# Antibody variants against azurin

The binder, an antibody Fv, covers a surface of azurin where several loops meet helical segments. Every structure and outcome here is a computed prediction, and none comes from a laboratory measurement.

Target: ACDVSIEGNDSMQFNTKSIVVDKTCKEFTINLKHTGKLPKAAMGHNVVVSKKSDESAVATDGMKAGLNNDYVKAGDERVIAHTSVIGGGETDSVTFDVSKLKEGEDYAFFCSFPGHWSIMKGTIELGS

Starting design: VH: QVQLVQSGAEVKKPGASVKVSCKASGYTSDVLFMHWVRQAPGQGLEWMGYILINYDHTKYNEKFKGKATMTSDTSASTAYMELSSLRSDDTAVYYCARQVPLGVRTMFYWGQGTTVTVSS VL: DIVMTQSPSTLSASVGDRVTITCKASQSVFILLAWYQQKPGKAPKLLISDADRLESGVPSRFSGSGSGTEFTLTISSLQPDDFATYFCQQYLLFPWTFGQGTKLEIK

Predicted starting complex, target first:
């Protein structure tokens, strides 16, 4: 399939730690659902995709960018794709070109909301 | 100009309970993280947990689960912390502290502290 | 829990001195590190957040540096008002934790 559904909750957890992207997909869609009840200012979640080596720098710069910028630095070339920050009961989706994932590179997905990214994270990789 | 005003000093006997209040004013948002921090005499600071005042949501430091209960009264802009089954080692100053929404990601505004003394 | 260790525990200095206080975390906290000042009988006051961001109203003689596991607070020219206890605090993971404090005393 060329999409995945991911849930984030009020306990600062994603329901998965791994995304596998089918190599045959031209585009891939990440569908995020916030299953909690807390507002986005307090327990907001997004999904940000980058190289694993860029994760901490992207998250740190995103923290400074603020909620109005979805905790992602504007024009951050290290970000392959990101959803908006959503609150409890909300959903959001992002679609990106699969060609942005290179074989032999390690990629990550994470929530860039301050304090979340050390727990709410996982790997994203091309499948066989 | 956010202000946090805490209730006055308390002297209690072992086994009693105490409820400390923290009234906030000068809100700029409907989201308010209220943290509680304790400081035993001559000791450092310990984070006890937070309550999100407009929501029924708390996070406790495990060390204080069962000892502390955090509640709030949204209509009065007041947070409470109740300490149960008091022992002499619960003697401390207890602070409330507010995390500033969308700006500073840690405790910026502090109450004046409430001294709780437990003496046998 | 993330353990925060400050050094020194006590520091004696004179007005005009440059002083440095160190904070070490038991694991990386990235830049999510704050410094507080506390005077006797008073609540802590936030001086620096995000390792090096000087908070509004804090004198420019205060500065912070570091990332990951090692952080410093520096006072470039000590003033009488600076004699106090200083705490570092991480806010990456719950429970939030503080260093044990550094008491800065007049020599």

Binder residues carry H: for the heavy chain or L: for the light chain, and unprefixed residues belong to azurin. Numbering is sequential along each chain and follows no antibody scheme. Each candidate is built on the running best and compared with it.

## 1. Does H:D56G improve binding, or is it a liability?

It improves predicted binding and is carried forward. Neither residue at this CDR-H2 position holds a steady contact with azurin, and H:L102 loses its contact with L67. The contacts do not explain the gain, though glycine may let the loop bend more easily.

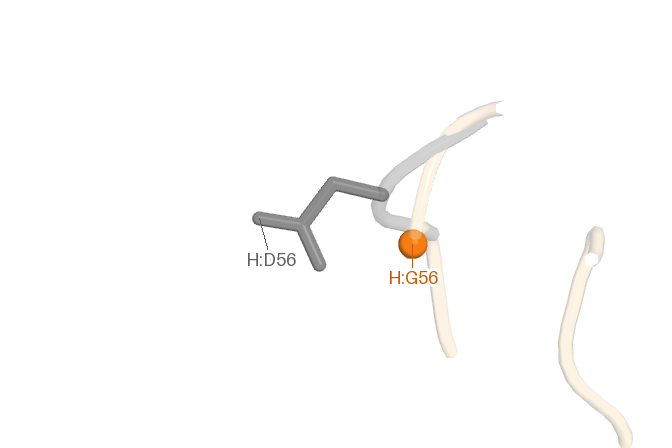
The site of H:D56G, with the old side chain gray and the new residue orange; target residues, blue in close-ups, are too distant to appear here. Throughout, dashed lines are the polar contacts of just the one model drawn; only those that persist from model to model count as bonds in the text.

## 2. Does H:F33N make the binder hold azurin better?

No, it is predicted to bind worse. The CDR-H1 phenylalanine rests against helical A42, while asparagine finds no lasting partner. A short, polar amide is probably a poor cover for alanine's methyl group.

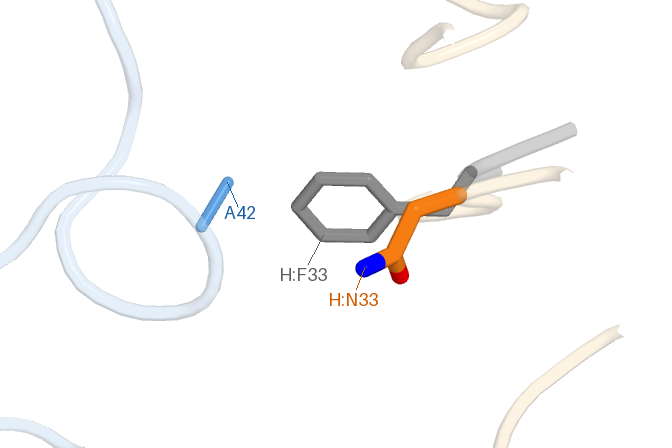
H:F33N beside azurin's A42.

## 3. H:H57V: keep or toss?

Toss; modelled binding worsens. The CDR-H2 histidine lies against L38, whereas valine meets T60 and K64 in a different binding pose. The shift suggests that histidine helps seat the antibody on the L38 loop.

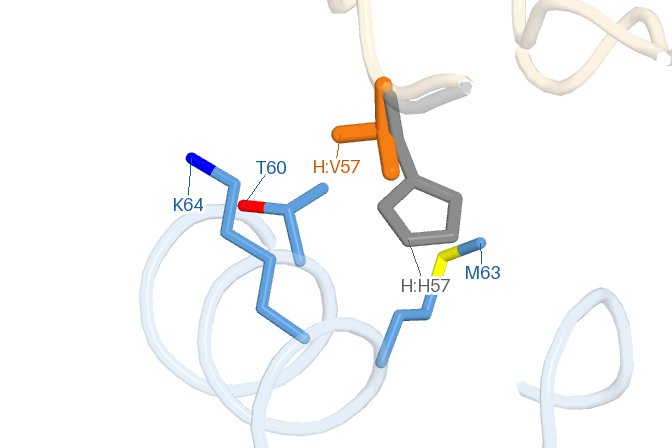
H:H57V with azurin's T60, M63 and K64, the old binder laid onto the new pose.

## 4. Does H:H57F compromise binding relative to the running best?

Yes, the predicted loss is large. Histidine contacts L38, but with phenylalanine the antibody cannot be placed reliably. An aromatic ring alone seems insufficient, so histidine's smaller size or polar nitrogens may matter.

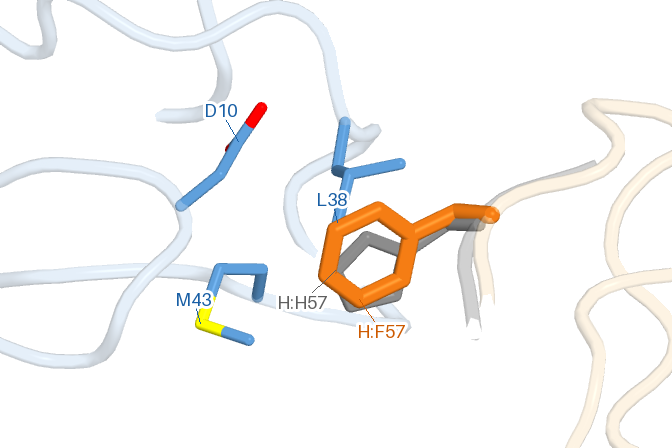
H:H57F laid onto the earlier design's pose, with azurin's D10, L38 and M43.

## 5. Does binding survive L:F94W intact?

No, computed binding weakens. The CDR-L3 phenylalanine sits against M12, which tryptophan only grazes, and H:V31 loses contact with A42. The larger double ring may fit poorly beside this methionine.

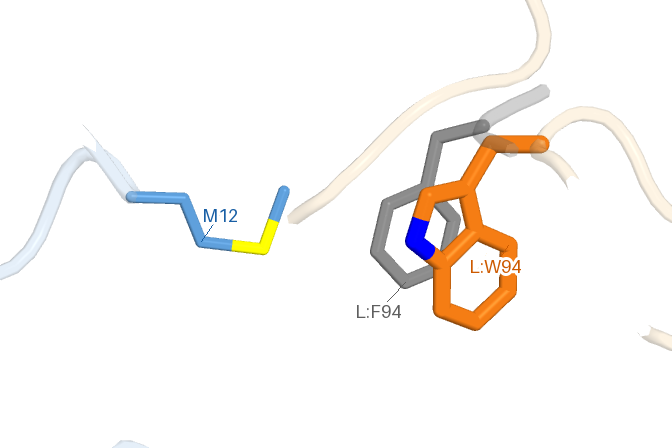
L:F94W beside azurin's M12.

## 6. Does L:F30L disrupt association with azurin?

No, it is predicted to promote association and joins the running best. In CDR-L1, phenylalanine contacts S56 and W117, and leucine retains only W117. The smaller hydrophobic side chain may sit more comfortably against the tryptophan, though the contacts alone do not show why.

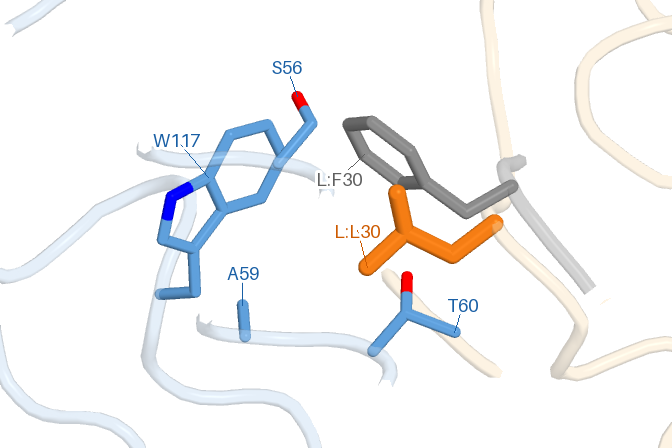
L:F30L with azurin's S56, A59, T60 and W117.

## 7. With L:F30L in place, is H:H57F an improvement or a liability?

It is a severe liability for predicted binding. Replacing the histidine that meets L38 again leaves no trustworthy pose, so the light-chain mutation does not make phenylalanine acceptable here.

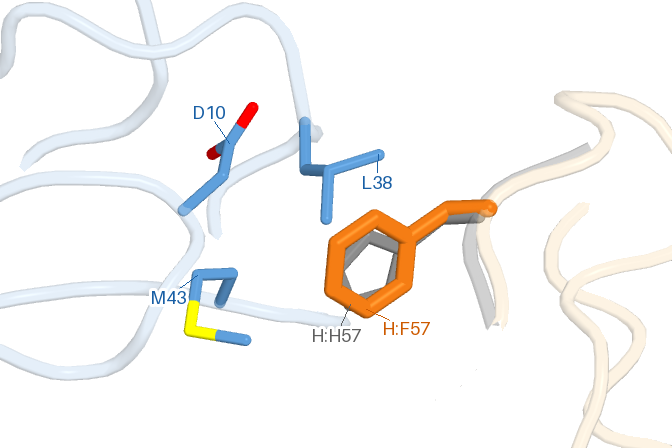
H:H57F overlaid on the earlier design's pose, near azurin's D10, L38 and M43.

## 8. Does H:F33M+L:I31L make the antibody bind better?

No, it is expected to bind worse. Methionine only brushes A42, where phenylalanine packs, and the CDR-L1 leucine keeps isoleucine's contact with T60 but loses K64. H:L52 reaches A42 as H:V31 leaves it. Both mutations loosen contact with helical residues, and either could be responsible.

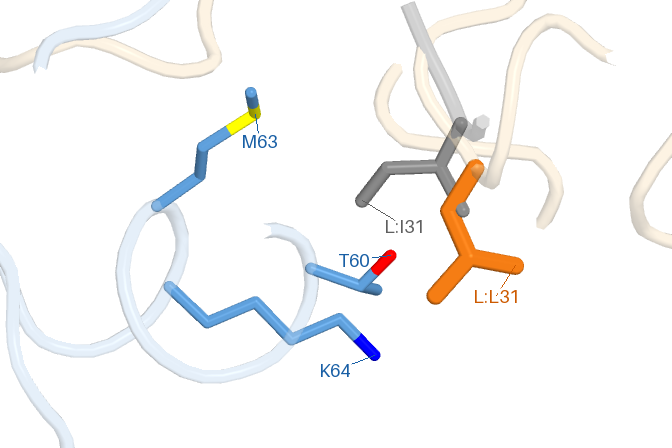
L:I31L with azurin's T60, M63 and K64.

## 9. H:Y55D: keep or toss?

Toss; predicted binding is far worse. The CDR-H2 tyrosine covers L38 and P39, while the aspartate candidate has no dependable pose. A small, charged group is probably a poor substitute for a broad ring on this nonpolar patch.

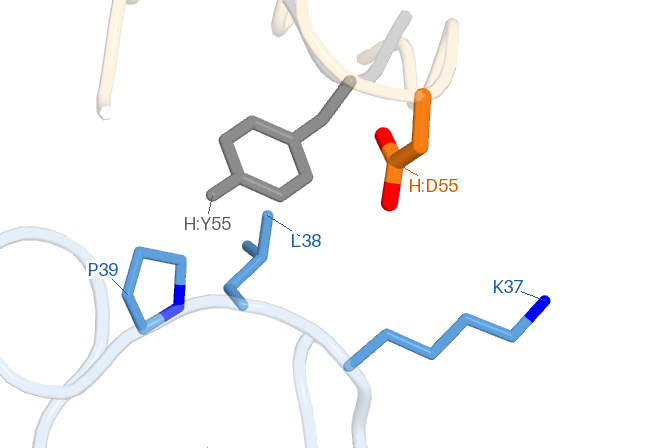
H:Y55D with azurin's K37, L38 and P39.

## 10. Does H:L52F+H:Y55R compromise binding?

Yes, modelled binding falls sharply. In the running best, both CDR-H2 residues touch L38 and the tyrosine also touches P39; with the pair mutated, the antibody's placement is uncertain. Extra bulk, a positive charge near K37, or both could be the cause.

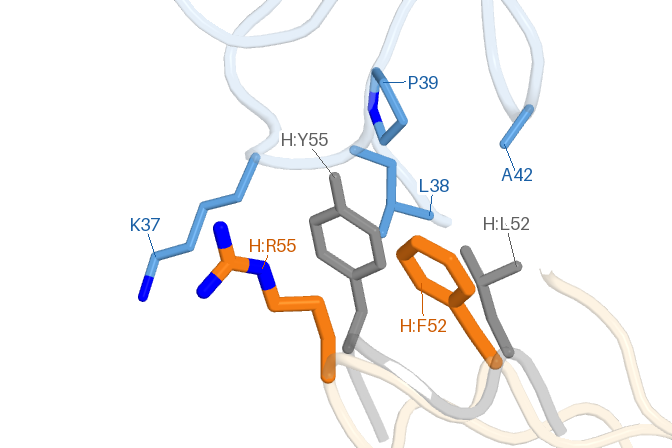
H:L52F+H:Y55R laid onto the earlier design's pose, with azurin's K37, L38, P39 and A42.

## 11. Does binding survive L:L92N intact?

Yes, and it is predicted to improve, so the mutation stays. The CDR-L3 leucine skims G115, W117 and S118, and asparagine skims just G115 and S118. In CDR-H3, H:P101 and H:L102 both gain contact with A41. A polar side chain may suit this lightly touched loop, but the benefit could also come through the heavy chain.

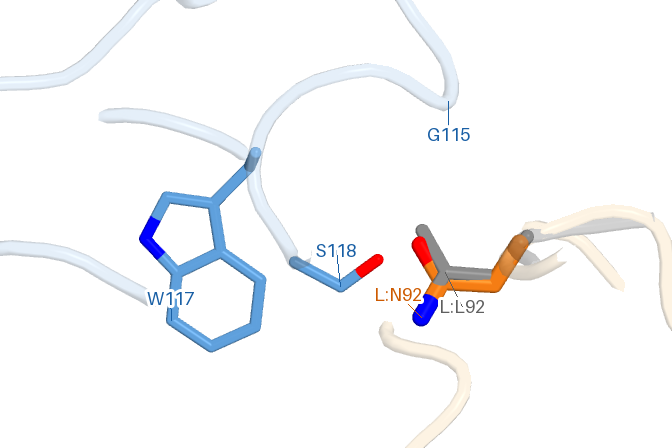
L:L92N with azurin's G115, W117 and S118.

## 12. Does L:F94Y disrupt association with azurin?

No, computed association strengthens, and this candidate becomes the running best. Tyrosine preserves phenylalanine's packing against M12, while L:L30 gains M63 and H:P101 loses A41. Given the tryptophan result, a single ring seems to fit best, although no contact explains what the hydroxyl adds.

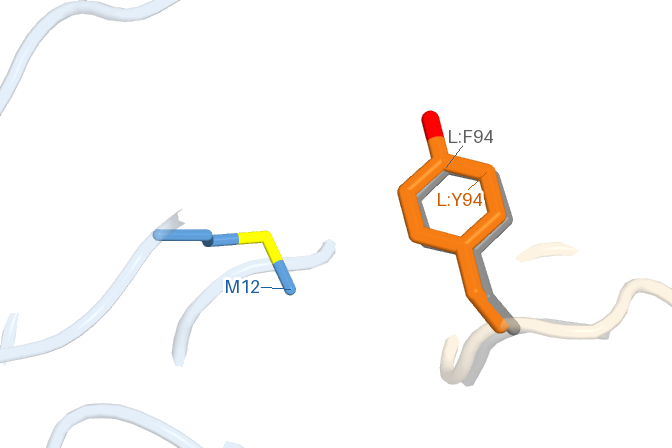
L:F94Y beside azurin's M12.

## 13. Does H:M34I+H:F108D improve binding, or is it a liability?

It improves predicted binding, and both mutations are kept. The positions lie in CDR-H1 and CDR-H3 respectively, and neither steadily touches azurin before or after. However, H:V31 gains P39, and H:P101 gains A41 and A42. This suggests an indirect adjustment of the loops, which cannot be credited to either mutation alone.

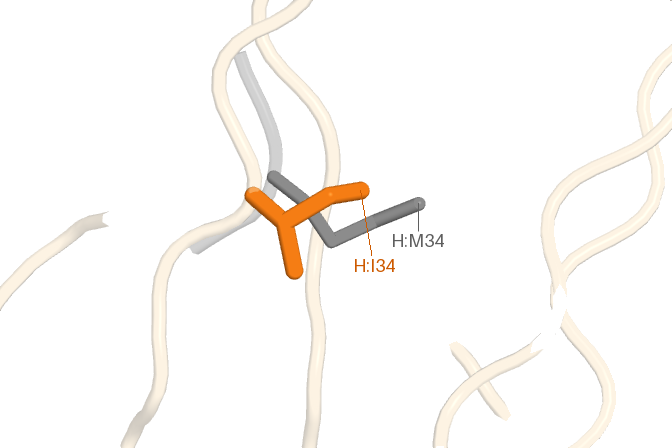
H:M34I, with no azurin residue near enough to be drawn.

## 14. Does L:N92S make the antibody bind better?

No, predicted binding stays about the same, and asparagine remains. Serine keeps the backbone hydrogen bond that asparagine now makes to S118 and adds a further hydrogen bond to that residue. L:L93 also gains S118, but H:V31 loses P39, so the changes may offset one another.

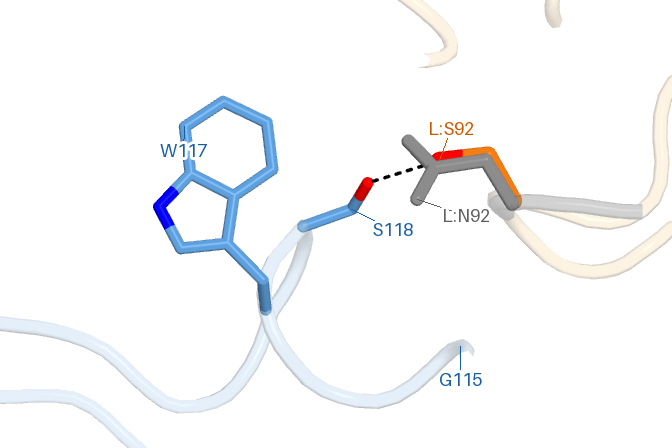
L:N92S with azurin's G115, W117 and S118.

## 15. H:L52I: keep or toss?

Either; modelled binding is essentially unaffected, and the running best retains leucine. Both isomers lie against L38, which suggests some tolerance for branching. H:V31 loses P39 at no evident cost.

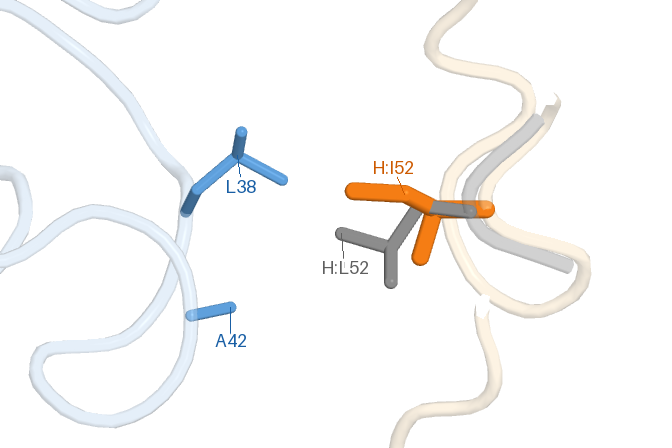
H:L52I with azurin's L38 and A42.

## Which design ranks highest?

Candidate 13 does, carrying H:M34I+H:D56G+H:F108D+L:F30L+L:L92N+L:F94Y. It is predicted to bind far better than the starting design, and its interface is modelled with confidence.

Final design: VH: QVQLVQSGAEVKKPGASVKVSCKASGYTSDVLFIHWVRQAPGQGLEWMGYILINYGHTKYNEKFKGKATMTSDTSASTAYMELSSLRSDDTAVYYCARQVPLGVRTMDYWGQGTTVTVSS VL: DIVMTQSPSTLSASVGDRVTITCKASQSVLILLAWYQQKPGKAPKLLISDADRLESGVPSRFSGSGSGTEFTLTISSLQPDDFATYFCQQYNLYPWTFGQGTKLEIK

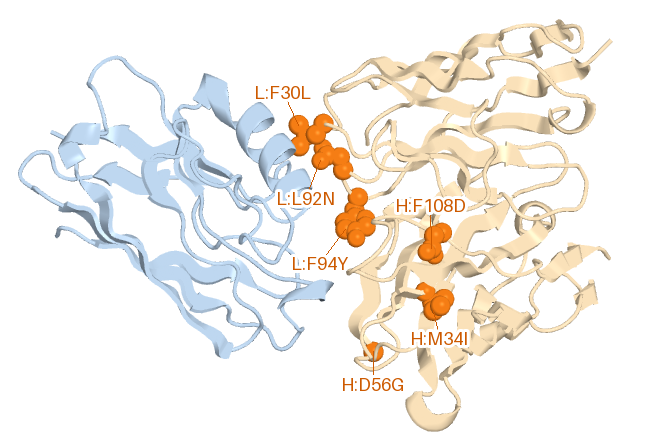
The whole final complex, with azurin pale blue, the binder pale orange and side chains that differ from the start as orange spheres.

## What does azurin want from a binder?

The predictions favor largely nonpolar heavy-chain cover over L38, P39, A41 and A42. That means aromatic rings at H:F33 and H:Y55, leucine or isoleucine at H:52, and support from H:V31 and H:P101. Beside D10 and L38, H:H57 is preferred to valine or phenylalanine.

Across the rest of the site, they favor leucine over phenylalanine at L:30, against S56, M63 and W117. Aliphatic L:I31 and L:L32 cover T60, M63 and K64, and L:L93 meets I119. H:R105 hydrogen-bonds to the backbone of M63 and rests on P114. Tyrosine does best at L:94 against M12, and a small polar residue, asparagine or serine, suits L:92 beside S118. Positions without direct contact matter too, as H:D56G and the pair H:M34I+H:F108D indicate.

The predictions argue most strongly against phenylalanine at H:57, aspartate at H:55 and the pair H:L52F+H:Y55R. They also disfavor asparagine at H:33, tryptophan at L:94 and the pair H:F33M+L:I31L.